# Shaping a helical minibinder to the surface of CusF

A surface made of β-strands and loops poses two chemical problems at once. Its nonpolar side chains, here including methionine, tryptophan and proline, need a partner of complementary shape, while its exposed backbone needs hydrogen bonds to replace those it made with water. The target was such a surface on the Cu/Ag efflux protein CusF from Sphingomonadales, and the binder was a three-helix protein of 71 residues.

Target sequence: MKTKCILAASAVVLMAVGACSPEADKQQTPAPKETTAAAPASVQRGKGEGKITAIDTAKGTVTLDHGEIAALKWPPMTMGFEASADLLKGLKVGDRVAFELDWDGAKGRITRIEALPAS

Starting binder sequence: SEEEEFLREMRELMAAAANYIRNNPGEFGRQAFESFLRYMRRRARRKGLTHLIRRVERYFRREYRRALRAQ

Structure prediction before any mutation:
Amino acid sequence: MKTKCILAASAVVLMAVGACSPEADKQQTPAPKETTAAAPASVQRGKGEGKITAIDTAKGTVTLDHGEIAALKWPPMTMGFEASADLLKGLKVGDRVAFELDWDGAKGRITRIEALPAS
Amino acid sequence: SEEEEFLREMRELMAAAANYIRNNPGEFGRQAFESFLRYMRRRARRKGLTHLIRRVERYFRREYRRALRAQ
């Protein structure tokens, strides 16, 4: 099976000409400074916030009751994600966190996670 | 129509959820399924489509069971 139809995502700096329709599109590329960094074609990045409902450092997983992850078009839900034990240090069940993940279509892997201050 | 859009949206979300459930059965899959049910009910109420809740819930539960059998 050949599923390597690469969608060429040319990282075009849309701001260079300044002629694009204002505002609606900048939410999709607010800070792409690295035009040479092509993510693997099957992995999508997402950001979210949520509450930790379970941690398993031996298996390297965390369960998050999270809000919307707009980049992936995910509604609020409770899901388990892969997360290295190093990323989970200092976190505990009940913590509210901001996190980033890579999603491959079947599993999500946390790439960044940190506790949110009480507000 | 607004009903057709809602039903299509729910079908697309459940297809993605079924893929996750097939790859993450057990407690992870159950938690995701239950959160999809909560989201569906909330969205139906917000859109004034509460008469569809039982129908969509029945569909979600069937697909959940199907995803579990595939594992």

All structures and binding changes were computed from predicted interfaces, and none was measured. Each variant was compared with the working design, the best sequence up to that point. Substitutions always refer to the binder.

## Round 1: N19W and Y39I

Binder N19 in helix 1 hydrogen-bonded to the backbone of target G105, and binder Y39 in helix 2 rested on target P75. When N19W and Y39I were examined together, predicted binding was diminished. The variant could not be placed reliably on the target, and neither substitution could be blamed alone. The starting sequence remained the working design.

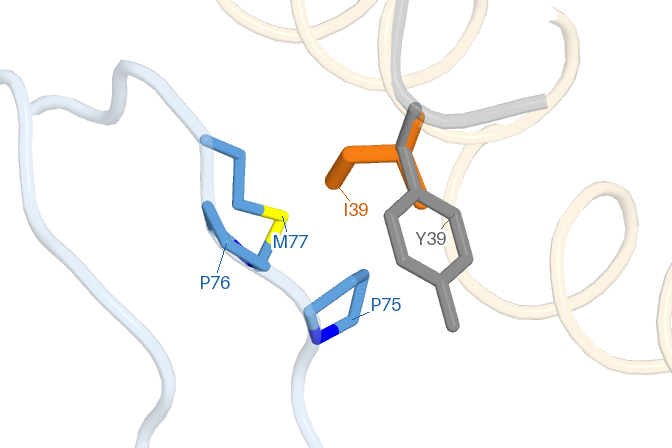
Y39I laid onto the earlier design's pose near target P75, P76 and M77, with the old side chain gray, the new one orange and target residues blue. The close-ups each come from a single predicted structure, whose polar contacts are dashed; the description keeps to bonds found in a majority of the models.

## Round 2: Y20R

Binder Y20 in helix 1 lay against target M79 and W103 and hydrogen-bonded to the backbone of target G80. Introducing Y20R lowered predicted binding. No dependable arrangement emerged, but a flexible, charged arginine was probably a poor replacement for a ring beside these nonpolar side chains.

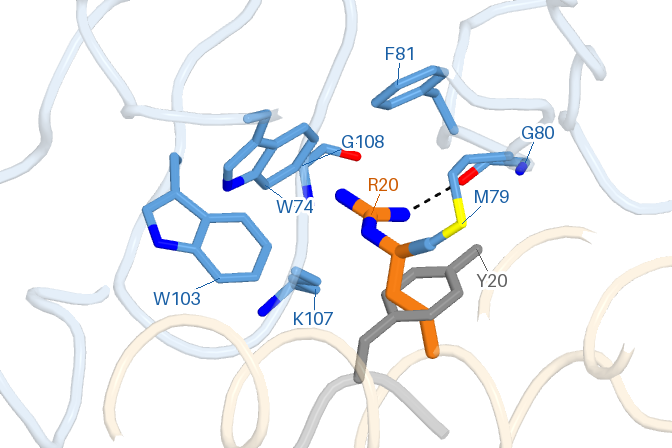
Y20R near target M79, G80 and W103.

## Round 3: Y20R and F28Y

Y20R was next paired with F28Y, which added a hydroxyl to the helix 2 ring covering target T61 and G80. Computed affinity declined from that of the working design, and the binding geometry was uncertain. Since Y20R was unfavorable alone, the result said little about F28Y.

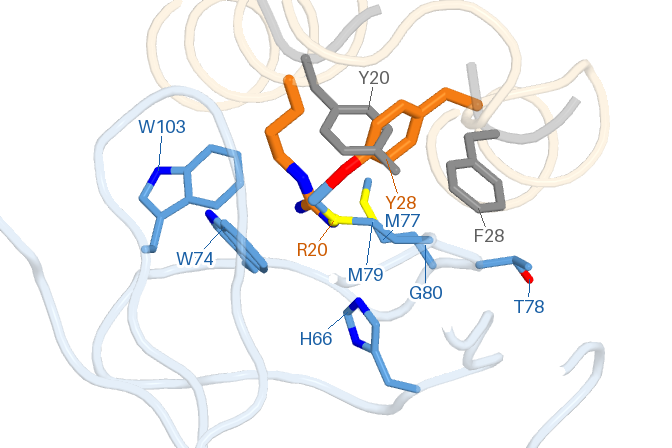
Y20R and F28Y near target M77, T78, M79, G80 and W103.

## Round 4: F36D

This round examined F36D, at a helix 2 position in contact with target M77. Modelled binding was diminished. The new contacts could not be established, although a short carboxylate beside methionine would plausibly sacrifice nonpolar contact and be costly to remove from water.

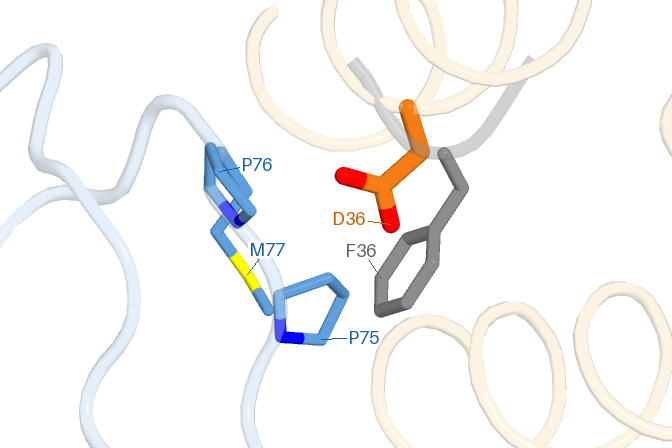
F36D near target P75, P76 and M77.

## Round 5: N23V and S35F

Binder N23 touched target A106, while binder S35 met target M77 and hydrogen-bonded to the backbone of target T78. Introducing N23V with S35F lowered expected binding, and the complex could not be modelled with confidence. Phenylalanine lacks serine's hydroxyl and may have crowded the strand, but its effect was not separated from that of valine.

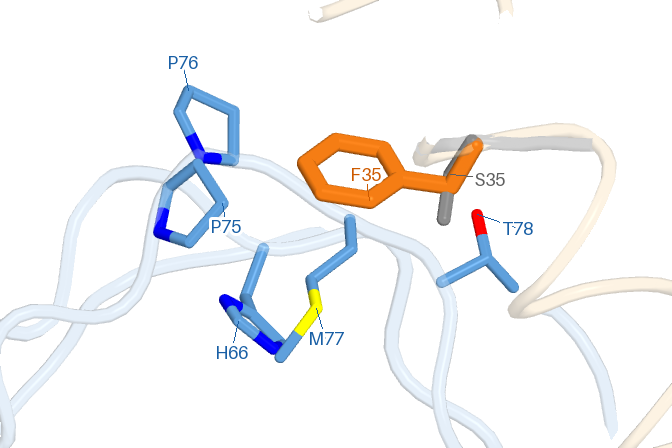
S35F laid onto the earlier design's pose near target M77 and T78.

## Round 6: Q31D

Q31D altered a helix 2 residue that leaned on target T78. Predicted affinity fell below that of the working design, with no trustworthy placement to inspect. Aspartate is shorter, charged and less favorable in helices, any of which might have mattered.

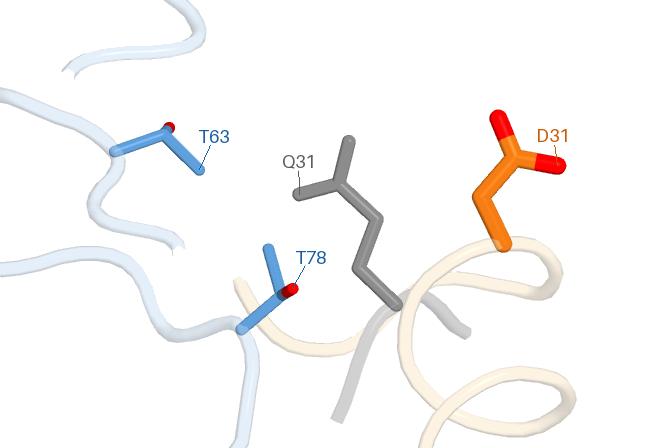
Q31D laid onto the earlier design's pose near target T63 and T78.

## Round 7: A16M and N23A

Two helix 1 substitutions, A16M and N23A, were examined. Binder A16 had no consistent target contact, and binder N23 touched target A106. Predicted binding was greatly enhanced, and both substitutions entered the working design.

The new methionine reached target W74, M77 and W103, and the new alanine sat against target A106 and K107. Binder S35 also gained packing against target T78. Methionine probably filled nonpolar space that alanine could not reach, while the smaller residue at position 23 may have let the loop approach. This round alone could not divide the credit.

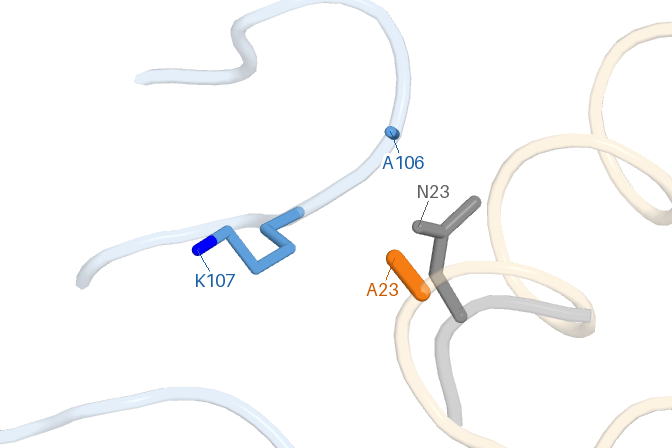
N23A near target A106 and K107.

## Round 8: M16Q

Binder M16 now nestled among target W74, M77 and W103. Introducing M16Q lowered computed binding. Glutamine hydrogen-bonded to target W74 but lost methionine's packing, and binder S35 lost its packing against target T78. Because the two side chains are similar in length, the comparison suggested that nonpolar character mattered more here than an added hydrogen bond.

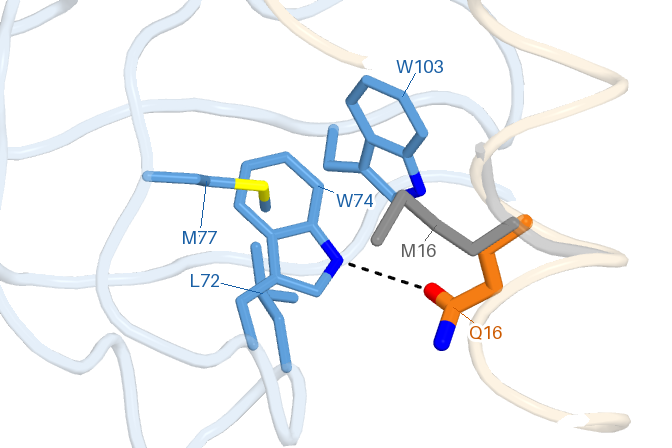
M16Q near target W74, M77 and W103.

## Round 9: S35R

S35R replaced the serine that fitted against target M77 and T78 and hydrogen-bonded to the latter's backbone. Predicted affinity declined sharply. The variant had no reliable docked position. As with the earlier phenylalanine, a large side chain probably could not fit where helix and strand ran so close.

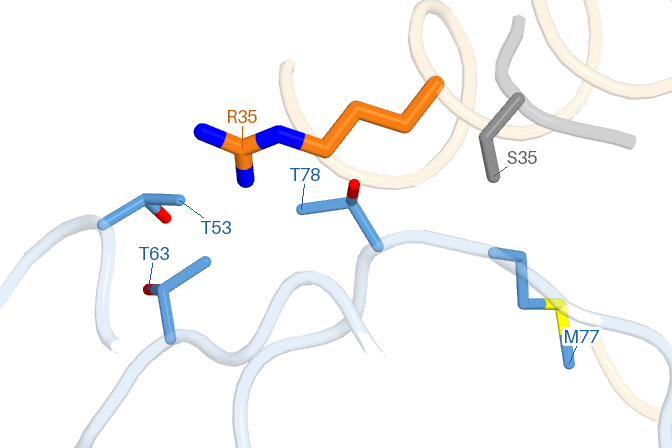
S35R near target T63, M77 and T78.

## Round 10: F28T

Here F28T was examined, removing the ring that covered target T61 and G80. Modelled binding was diminished. Threonine only grazed target G80, and a new contact between binder F36 and target M79 did not make up the difference. Glycine leaves a strand's backbone exposed, and a broad ring seemed better able to cover it.

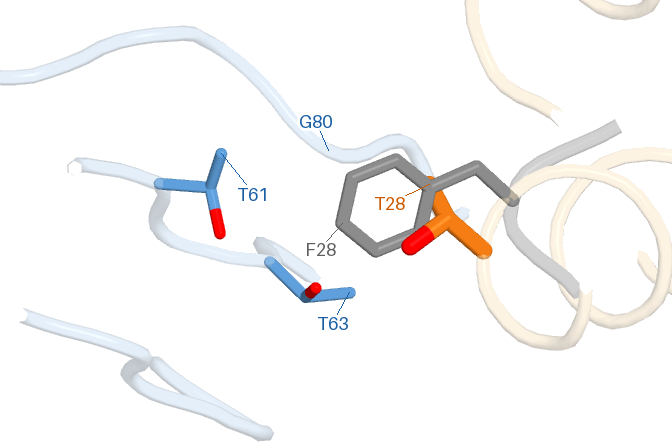
F28T near target T61, T63 and G80.

## Round 11: F60M

Binder F60, in helix 3, made no lasting contact with the target. Introducing F60M raised predicted binding, and the substitution was carried forward. Methionine made no lasting contact either, so the interface did not explain the gain. An effect on the binder's internal packing was one possibility.

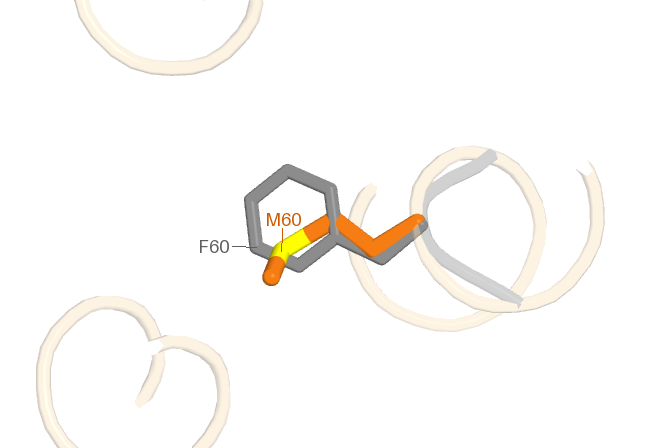
F60M, with the old binder laid onto the new pose and no target residue close enough to draw.

## Round 12: N19G

N19G removed a side chain that, in the current working design, rested on target A106. Computed affinity declined. Glycine scarcely reached that alanine, and its flexibility may also have destabilized helix 1.

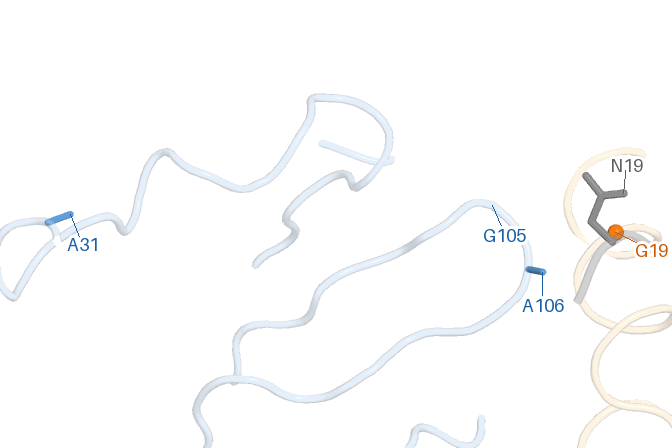
N19G near target G105 and A106.

## Round 13: A70S

A70S was examined near the end of helix 3, where alanine had no regular target partner. Predicted binding was essentially unaffected. Serine likewise found no partner, consistent with a position outside the interface, and alanine was retained.

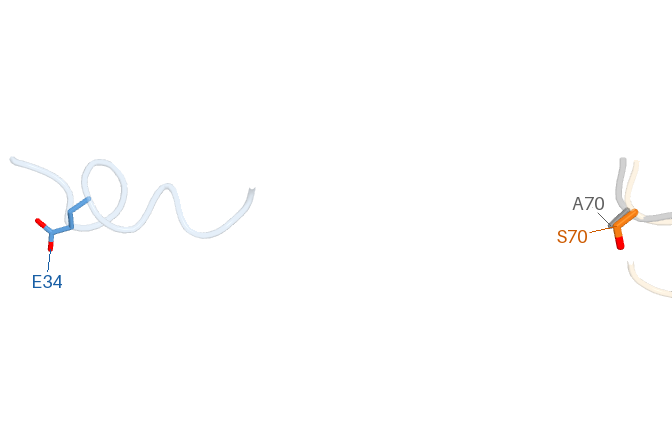
A70S with target E34.

## Round 14: A32L

Binder A32 in helix 2 only brushed target M77, T78 and M79. Introducing A32L lowered modelled binding severely. Leucine made only glancing contact with the two methionines, while binder F28 lost target T61 and G80, and binder Q31 lost target T78. The added bulk probably wedged the helix away from the strand. A residue with little contact can matter because its small size lets its neighbors reach the target.

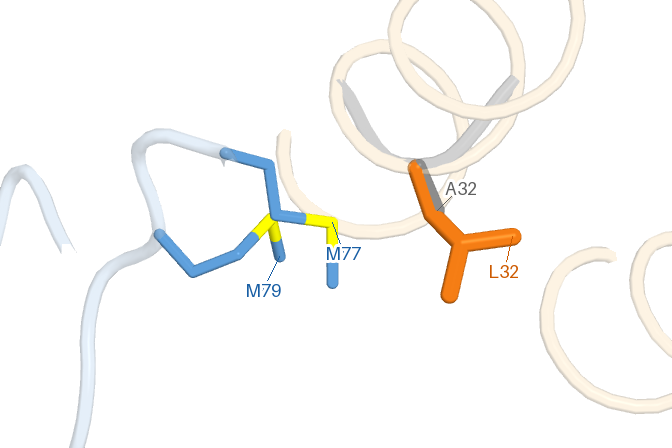
A32L near target M77 and M79, with the old binder laid onto the new pose.

## Round 15: N19Y

N19Y placed an aromatic ring where asparagine touched target A106. Expected affinity fell far below that of the working design. Tyrosine contacted both G105 and A106 of the target, but binder Q31 lost its contact with target T78. Accommodating the ring may have shifted the binder, so that a local gain cost contact elsewhere.

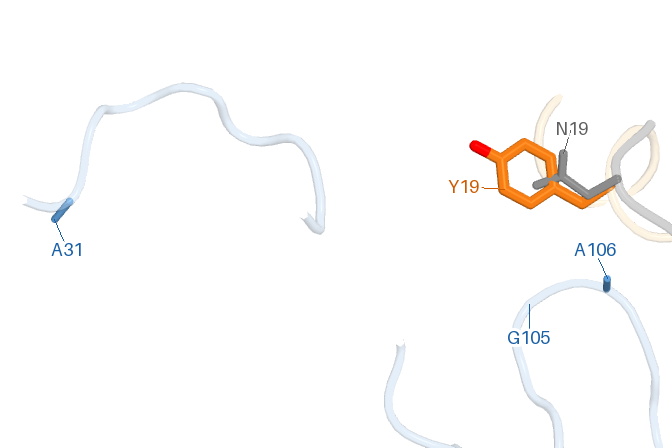
N19Y near target G105 and A106.

## Round 16: E4D

This round examined E4D, early in helix 1, where glutamate had no persistent target contact. Computed binding was about the same. Aspartate preserved the charge and also stayed out of the interface, and the working design kept glutamate.

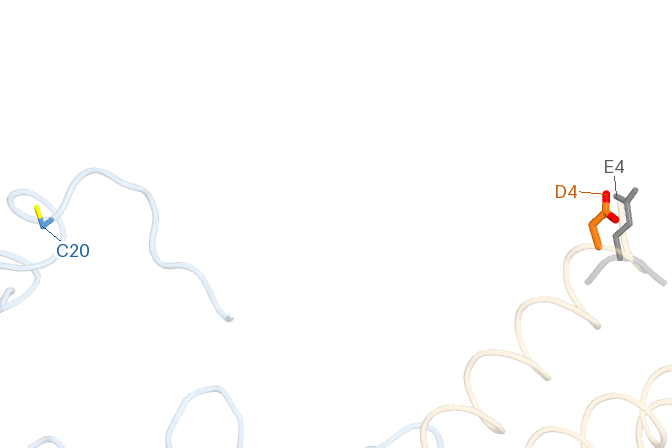
E4D with target C20.

## Round 17: F6L and N19G

In helix 1, F6 had no stable target contact, while N19 met target A106. Introducing F6L with N19G lowered predicted binding. Leucine remained off the interface, glycine skimmed target G105 and A106, and binder F36 gained contact with target M79. The decline agreed with that for N19G alone and left the effect of F6L unclear.

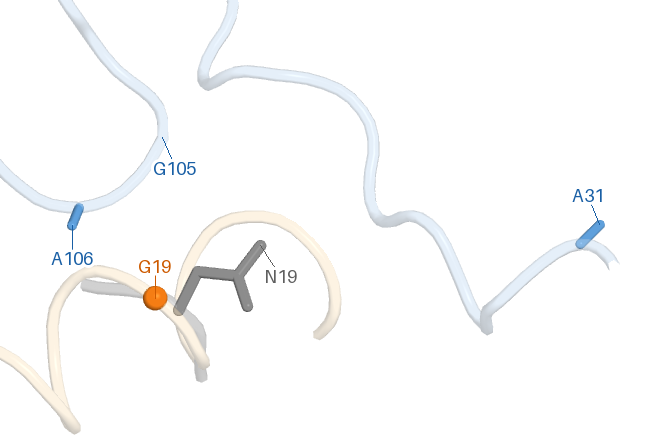
N19G near target A31, G105 and A106.

## Round 18: Y39W

Y39W enlarged the helix 2 ring that now lay against target P75 and P76. Predicted affinity improved greatly, and tryptophan joined the working design. It touched the same prolines, although binder N19 lost its packing against target A106. With no new partner to explain the gain, a likely reason was better coverage: proline rings stack favorably on aromatic faces, and tryptophan offers a broader face than tyrosine.

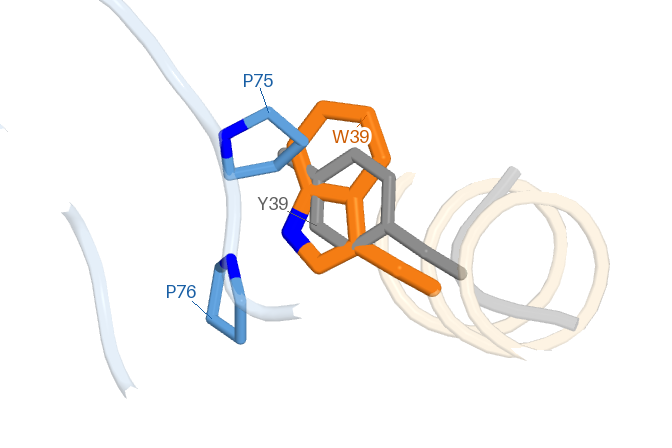
Y39W near target P75 and P76.

## Round 19: L13K and Q31I

Binder L13 in helix 1 touched target P75, and binder Q31 touched target T78. When L13K and Q31I were examined together, modelled binding was greatly diminished. Both contacts survived, and lysine added a hydrogen bond to the backbone of target K73, so the contacts did not account for the loss. Partial burial of lysine's charge may have been costly, but neither substitution was tested alone.

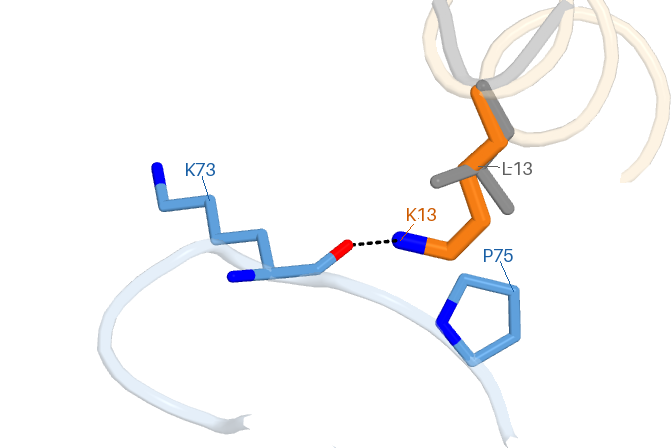
L13K near target K73 and P75.

## What the predictions favor

The best design carried A16M, N23A, Y39W and F60M. It was predicted to bind far better than the start, and its interface was modelled with confidence.

Final binder sequence: SEEEEFLREMRELMAMAANYIRANPGEFGRQAFESFLRWMRRRARRKGLTHLIRRVERYMRREYRRALRAQ

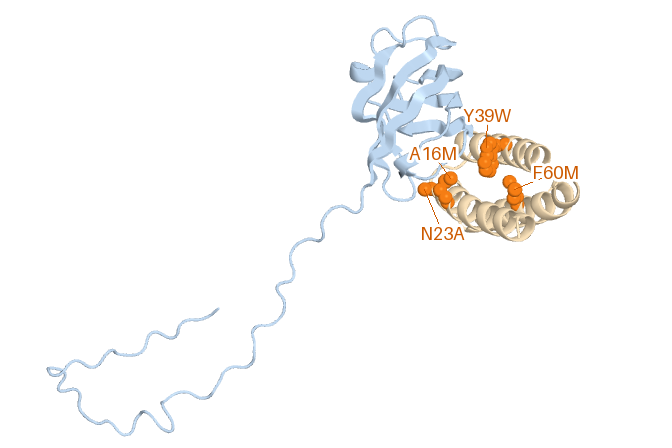
The final complex, with the target pale blue, the binder pale orange and side chains that differ from the start as orange spheres.

The predictions favored nonpolar and aromatic side chains matched to each patch of the target. Binder M16 reached target W74 and W103, and binder Y20 met target M79 and W103 while hydrogen-bonding to the backbone of target G80. Binder F28 covered target T61 and G80. Binder W39 lay on target P75 and P76, with binder L13 also touching the first of these prolines.

Small residues were favored where the chains approached closely. In the final model, binder A32 made a backbone-to-backbone hydrogen bond with target T78, binder S35 also bonded to that residue's backbone, and binder Q31 packed alongside. At the target's A106 and K107 loop, binder A23 supplied close contact and binder N24 a hydrogen bond to the backbone.

The changes to avoid in the binder were bulk at positions 32 and 35, a polar replacement for M16, loss of the ring at 28, arginine at 20, aspartate at 31 or 36, and glycine or tyrosine at 19. Overall, the predictions favored covering the target's nonpolar surfaces while leaving helix 2 room to lie against the strand.